Q: What surface of the target, a HEPN AbiU2-like domain-containing protein from Mesorhizobium, does this 67-residue minibinder cover?

Target sequence: MTTLKNRLTAIHGQEREFIKTANQDFTPGSMYLTHMFLLGAGQRTLSQSRGFRKMIEGKNFPSATILLRTQIDTAMRIHALPLIQDREDSMGRLMANQVQFDRLTTLEDGKQVRLTDAYLRKHLSMQYPWIDKVYAETSDFVHLSFRHLWTAIARVDDNTRTAHFMLSARDANRNEAEYFEVCEAFFEVSKIIYKMLRLSWGLARPPPPEESPATVS

Starting binder: MRKRTKYYEMMQLEYLGEDYLIVKVQKNIPKNKFEKVLKIALEERVKHKAKIVLFKFVNLPGAKPAR

Predicted starting complex, target first:
């Protein structure tokens, strides 16, 4: 049976395993721009994962939920890599600030389709249907909403049908099962990311043939 | 032939045909200097109209250490 502490330990273990794998497999002498994008995405994933663990440990559910949402956003953009038309040129334009990510395109049924957050959310959720639900639920924490009021409720007295409010930087009386649920989602999203990072490293174009002086050797 | 080379302190740019920009970078380049290298390489990508940029991390011959 998995406890909250055990799940946090599992999330930390994913971070350590990815770092170990990346040092072994992602240490090329040569890199295309897609490889640089993947290194940046890996760094972002690790940074958000550490931040998520700290927020849960500090009883900060709203901030942890925002990090889960940004982890899903990270997963969506990595998922986009095999879909991007003219990927290396697109990466160059993206890195040079000549284009925003959501104006990159894929070809679907003979038509160019923009790789918007909405498109990528749908496309990723075809493979992982639960992501769509988690994305929708976490979006309420990104913008000011009534979800923030629920965080302030310290307890509910069923006999008087009253709620007790307390403003605090720490969660007042949140059910441990809610922490466990977001940790489960974060673990599963991160697992998808680490898998996609490894697989996408192989999608980069092979190095060009080594150029030699004509008829040398 | 379209091959030419530009030399920088920690980088060499090789312009290979019309499609490739090969960026040879000093192997143990500090992170802050790599950011400058990357900016120059991306600017040269635009000027050369290269579709593919390939970074190679090597020991550059003739690199001059700081005094």
């Amino acid at each position: 049976m998995t406890t909250l502490k055990n799940r946090l330990t599992a999330i930390h273990g994913q971070e350590r395993e990815f770092i170990k794998t990346a040092n072994q497999d992602f240490t090329p002498g040569s890199m295309y721009l897609t490889h640089m994008f993947l290194l940046g995405a890996g760094q972002r994933t690790l940074s958000q994962s550490r931040g998520f663990r700290k927020m849960i440990e500090g009883k900060n559910f709203p901030s942890a939920t925002i990090l889960l949402r940004t982890q899903i956003d990270t997963a969506m953009r990595i998922h986009a890599l095999p879909l991007i038309q003219d990927r290396e040129d697109s990466m160059g334009r993206l890195m040079a600030n000549q284009v925003q990510f959501d104006r990159l395109t894929t070809l679907e049924d003979g038509k160019q389709v923009r790789l918007t957050d909405a498109y990528l959310r749908k496309h990723l959720s075809m493979q992982y249907p639960w992501i769509d639900k988690v994305y929708a639920e976490t979006s309420d924490f990104v913008h000011l909403s009534f979800r923030h009021l629920w965080t302030a409720i310290a307890r509910v007295d069923d006999n008087t049908r009253t709620a007790h409010f307390m403003l605090s930087a720490r969660d007042a009386n949140r059910n441990e099962a809610e922490y466990f649920e977001v940790c489960e989602a974060f673990f599963e999203v991160s697992k998808i990311i680490y898998k996609m990072l490894r697989l996408s490293w192989g999608l980069a174009r092979p190095p060009p043939p080594e150029e030699s002086p004509a008829t040398v050797s | 032939m379209r091959k030419r080379t530009k030399y920088y302190e920690m980088m060499q740019l090789e312009y290979l045909g019309e499609d490739y920009l090969i960026v040879k970078v000093q192997k143990n380049i500090p992170k802050n200097k790599f950011e400058k290298v990357l900016k120059i390489a991306l600017e040269e990508r635009v000027k050369h109209k290269a579709k593919i940029v390939l970074f190679k991390f090597v020991n550059l011959p003739g690199a001059k250490p700081a005094r």

A: It covers a strand around Met31 and Tyr32, helical residues including Leu33, Met36 and the stretch from Asp89 to Met95, and a proline-rich loop around Pro208. All structures and changes in binding here come from computation, not experiment.

Q: Is this binder improved by swapping its Val46 to Ala?

A: It appears not; predicted binding is about the same. Both side chains only graze the target's Gln98 from the binder's helix, so trimming seems to cost little. Val46 stays.

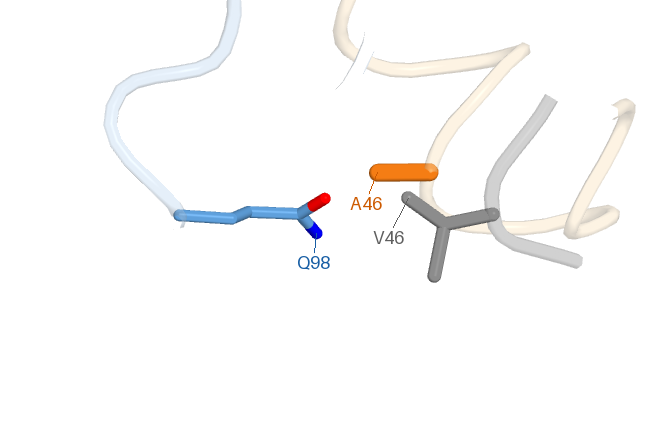
Val46 to Ala beside the target's Gln98, with the old side chain gray, the new one orange and target residues blue. Throughout, dashed lines are the polar contacts of just the one model drawn; the discussion ignores those that don't recur across predictions.

Q: Hypothetically, would Arg45 to Phe make binding worse or better?

A: Better, by prediction. From the same helix, Arg45 forms a salt bridge with the target's Asp89 and hydrogen bonds to that residue's backbone and to Gln98, but it also brings its positive charge near Arg93. Phe gives up the polar bonds and rests against Asp89, Gly92 and Arg93. Glycine leaves room for a flat ring, and that fit, with the repulsion gone, plausibly outweighs the loss. The binder's Leu42 also gains contact with Leu33, and Val46 with Gln98, while Leu54 loses Pro208. Phe45 enters the working design.

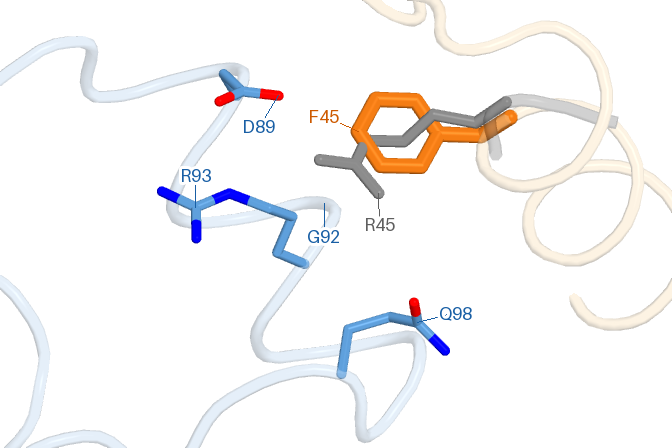
Arg45 to Phe, with the target's Asp89, Gly92, Arg93 and Gln98.

Q: I'm worried Phe34 to Tyr might wreck binding. Should I be?

A: Yes, binding is predicted to worsen. Phe34, on the binder's helix, lies against the target's Met36, whereas Tyr finds no lasting contact. Leu42 also loses the target's Leu33, and Phe45 loses Asp89. The added hydroxyl may suit this greasy spot poorly and shift the helix. Phe34 stays.

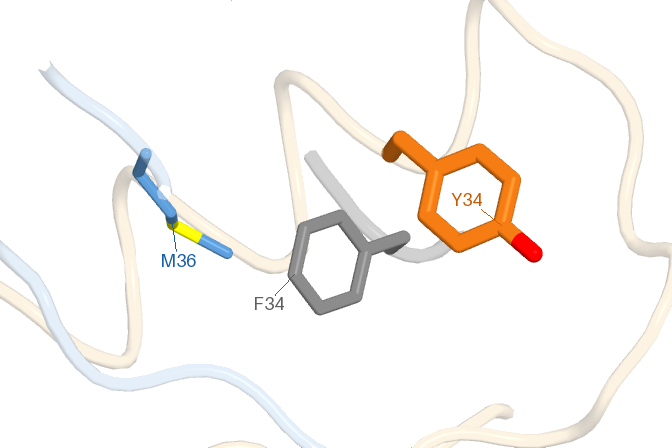
Phe34 to Tyr near the target's Met36.

Q: Tighter or looser binding after Phe45 to Glu?

A: Much looser, the predictions say, and the binder can no longer be placed reliably. The ring's contacts with the target's Asp89, Gly92 and Arg93 are given up for a carboxylate, which Glu88 and Asp89 may repel despite the nearby arginine. Phe45 stays.

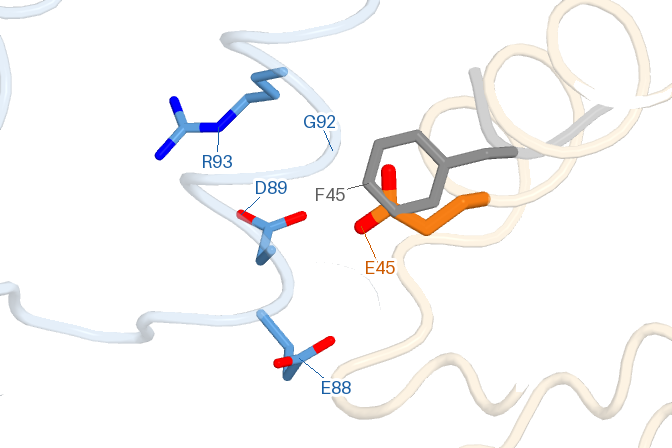
Phe45 to Glu, with the target's Glu88, Asp89, Gly92 and Arg93.

Q: Please excuse the basic question, but what do Leu42 to Ala and Phe55 to Tyr together do to affinity?

A: They reduce predicted affinity sharply. Ala42 still meets the target's Met95 and touches Ala96, but no longer reaches Leu33. On the binder's strand, Tyr55 keeps the backbone hydrogen bond to Met31 and the contact with Met36, adding Leu33. Meanwhile Leu38 loses the target's Met95, and Phe45 loses Asp89. Either a smaller side chain or a new hydroxyl could disturb this hydrophobic patch. Neither is kept.

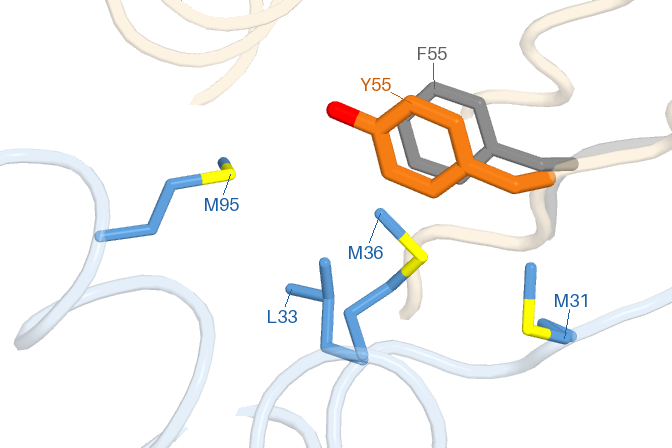
Phe55 to Tyr, with the target's Met31, Leu33, Met36 and Met95.

Q: Does Lys56 to Arg weaken or strengthen binding?

A: Neither; predicted binding is steady. Lys56, on the binder's strand, skims the target's Gly29 and Ser30, and Arg also brushes Pro208 and Glu211. The binder's Tyr20 gains a hydrogen bond to the Pro207 backbone and Leu54 regains Pro208, without evident benefit. The charge is unchanged, and the working design keeps Lys56.

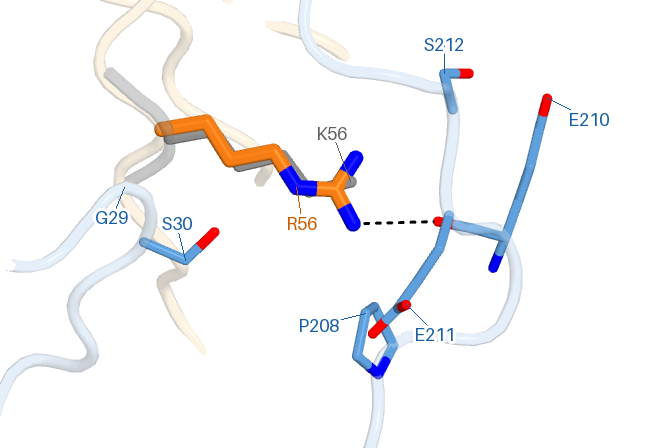
Lys56 to Arg, with target residues including Gly29, Ser30, Pro208 and Glu211.

Q: Is the binder improved by Val46 to Glu with Phe55 to Leu?

A: It appears not; predicted binding falls steeply, with no trustworthy arrangement of the complex. Val46 had touched the target's Gln98, while Phe55 lay against Met36 and paired its backbone with Met31. Leu may underfill the ring's space, or the new charge may be unwelcome; the pair cannot tell us which. Both are dropped.

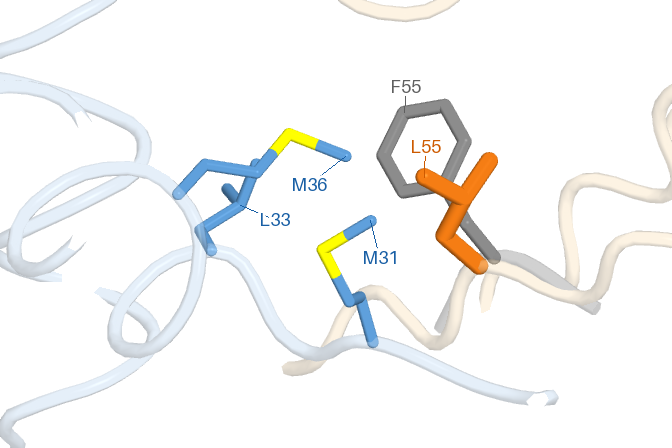
Phe55 to Leu, laid onto the earlier design's pose, with the target's Met31, Leu33 and Met36.

Q: Would Val53 to Ile plus Phe55 to Tyr make binding worse or better?

A: Far worse, as modelled. Both strand residues keep their target partners: Leu33 for Ile53, and Met31 and Met36 for Tyr55. The changes show up on the binder's helix, where Phe34 loses Met36, Leu38 trades Met95 for Met36, and Leu42 loses Leu33. Extra bulk on the strand may displace the helix. Tyr55 has now appeared in two losing pairs, which is suggestive but does not isolate it. Neither swap stays.

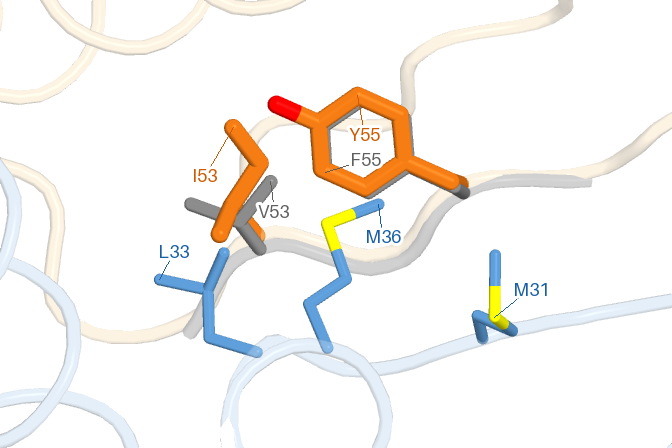
Phe55 to Tyr and Val53 to Ile, with the target's Met31, Leu33 and Met36.

Q: Should I worry that Leu16 to Thr and Phe45 to Gly might wreck binding?

A: Yes, a large drop is predicted, and the binder's placement becomes uncertain. Leu16, on a strand, only grazed the target's Glu211, whereas Phe45 covered Asp89, Gly92 and Arg93. Gly removes that ring and tends to destabilize helices, making it the likelier cause, though Thr16 may contribute. The working design is unchanged.

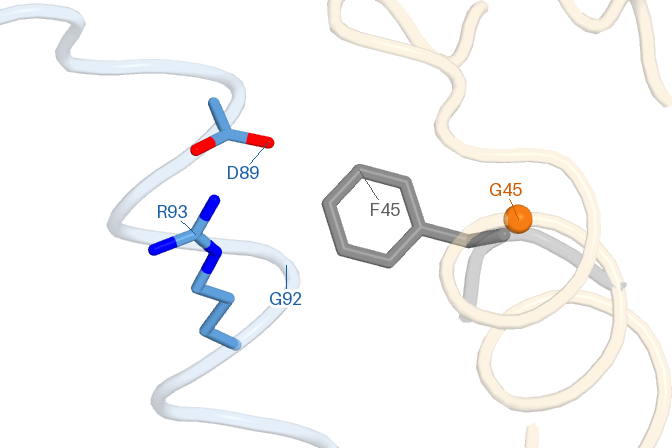
Phe45 to Gly, with the target's Asp89, Gly92 and Arg93.

Q: Tighter or looser after Phe45 to Tyr and Leu54 to Gln?

A: Much looser by prediction, with no dependable model of the complex. Tyr adds a hydroxyl to the ring that sat over the target's Gly92, and Gln makes polar a strand residue that leaned on Tyr32. Burying either polar group without a partner could be costly. Both swaps are discarded.

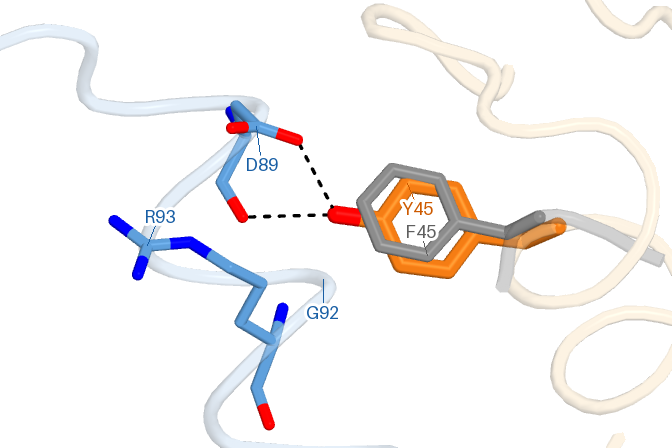
Phe45 to Tyr, with the target's Asp89, Gly92 and Arg93.

Q: What do Phe45 to His and Phe55 to Ile do to affinity?

A: They greatly reduce computed affinity, and again no reliable bound position emerges. His offers a smaller, more polar ring to the target's Asp89, Gly92 and Arg93, while Ile replaces the flat ring against Met36 with a branched chain. Either could spoil the fit, and both phenylalanines stay.

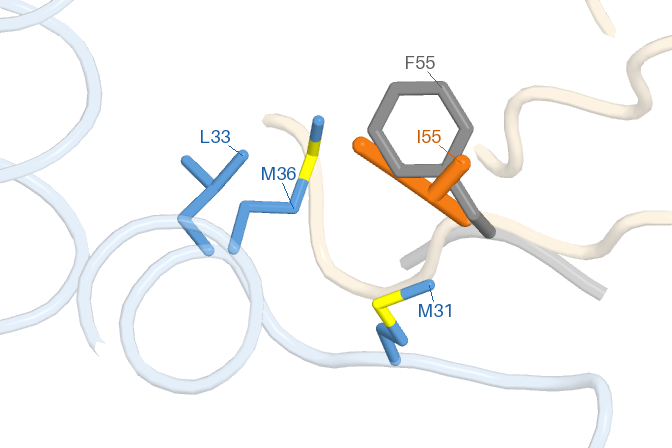
Phe55 to Ile, with the target's Met31, Leu33 and Met36.

Q: Does Met1 to Glu weaken or strengthen binding?

A: Neither, in the predictions. At the binder's tip, Met1 only brushes the target's Pro213, and Glu makes no persistent contact, so little seems to be at stake. Met1 stays.

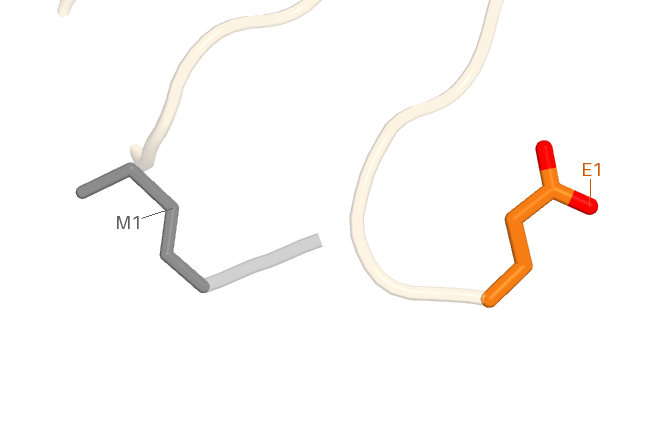
Met1 to Glu, with the old binder laid onto the new pose and no target residue near enough to draw.

Q: Is the binder improved by Glu18 to Lys with Tyr20 to Trp?

A: It appears so, with a large predicted gain. Loop position 18 has no stable target contact before or after. On the adjoining strand, Tyr20 touched the target's Pro207, while Trp spreads across Tyr32, Pro206, Pro207, Pro208 and Pro209. The binder's Leu54 also regains Pro208. Proline rings stack well on aromatic faces, so the broad indole is the likely source, although the charge reversal could help too. Both swaps join the working design in this round.

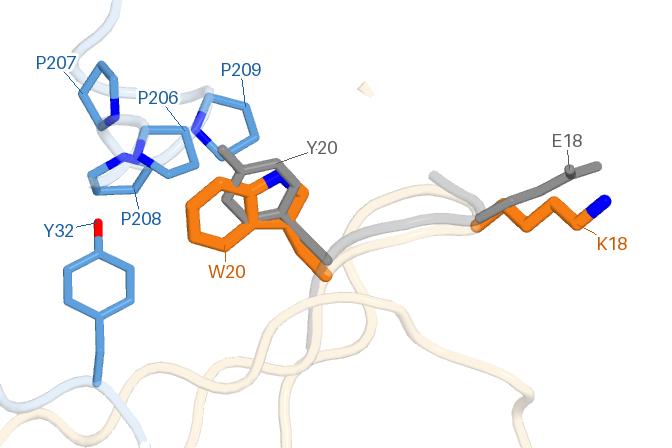
Tyr20 to Trp and Glu18 to Lys, with the target's Tyr32 and Pro206 through Pro209.

Q: Would Leu54 to Tyr make binding worse or better?

A: Neither better nor worse, as predicted. Leu54 lies against the target's Ser30, Met31, Tyr32 and Pro208. Tyr loses Met31, keeps the rest and adds a hydrogen bond to Ser30, apparently an even trade. Leu54 stays.

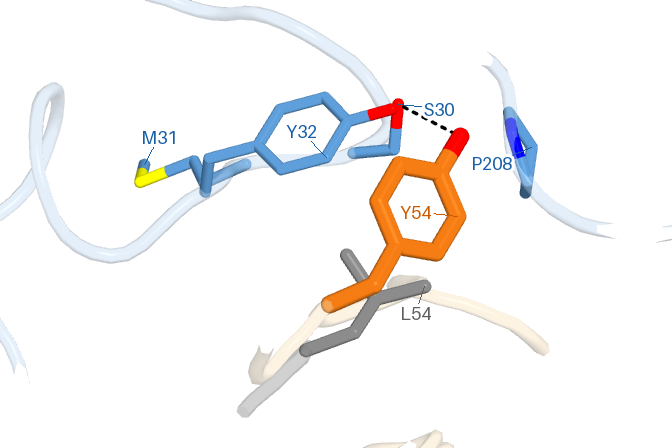
Leu54 to Tyr, with the target's Ser30, Met31, Tyr32 and Pro208.

Q: I'm worried about Val46 to Tyr. Should I be?

A: Yes, binding is predicted to worsen greatly. Tyr touches the target's Gln98 just as Val does, but the binder's Phe34 loses Met36. The contacts hardly explain so large a drop. Since Ala was tolerated earlier, the bulky ring may be nudging the helix out of place. Val46 stays.

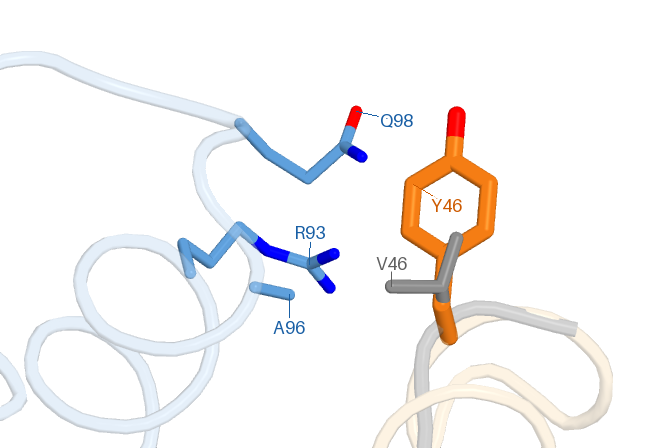
Val46 to Tyr, with the target's Arg93, Ala96 and Gln98.

Q: Which design comes out best overall?

A: The one combining Arg45 to Phe, Glu18 to Lys and Tyr20 to Trp. It is predicted to bind far better than the start, with a confidently modelled interface.

Final binder: MRKRTKYYEMMQLEYLGKDWLIVKVQKNIPKNKFEKVLKIALEEFVKHKAKIVLFKFVNLPGAKPAR

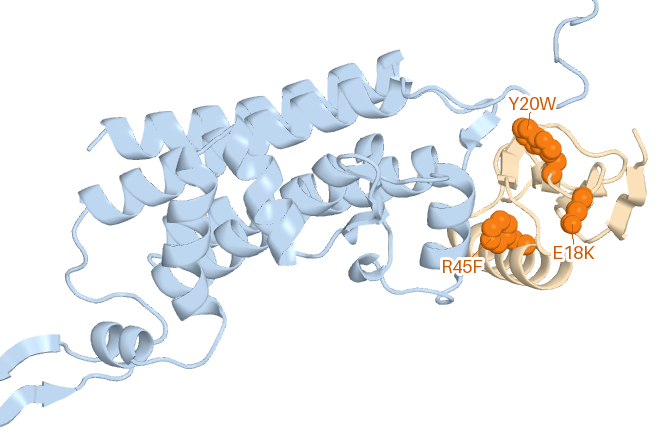
The whole final complex, with the target pale blue, the binder pale orange and side chains that differ from the start as orange spheres.

Q: So what does this target want from a binder?

A: The predictions favor nonpolar surfaces arranged around a strand whose backbone pairs with the target's Gly29 and Met31, through binder residues 57 and 55. They favor Phe45 over the target's Gly92, and Trp20 against Tyr32 and the prolines, though Trp20 only appears alongside Lys18. The binder's Phe34, Leu38, Leu42, Val53 and Phe55 cover the hydrophobic patch of Leu33, Met36 and Met95. Position 54 accepts Leu or Tyr, position 56 Lys or Arg, and position 1 Met or Glu.

They disfavor charge at binder position 45, especially Glu, a hydroxyl on the ring at 34, and bulk at 46, where Val or Ala serves. Every variant replacing Phe55 also fares badly, but always with a second swap, so keeping that ring is the cautious choice.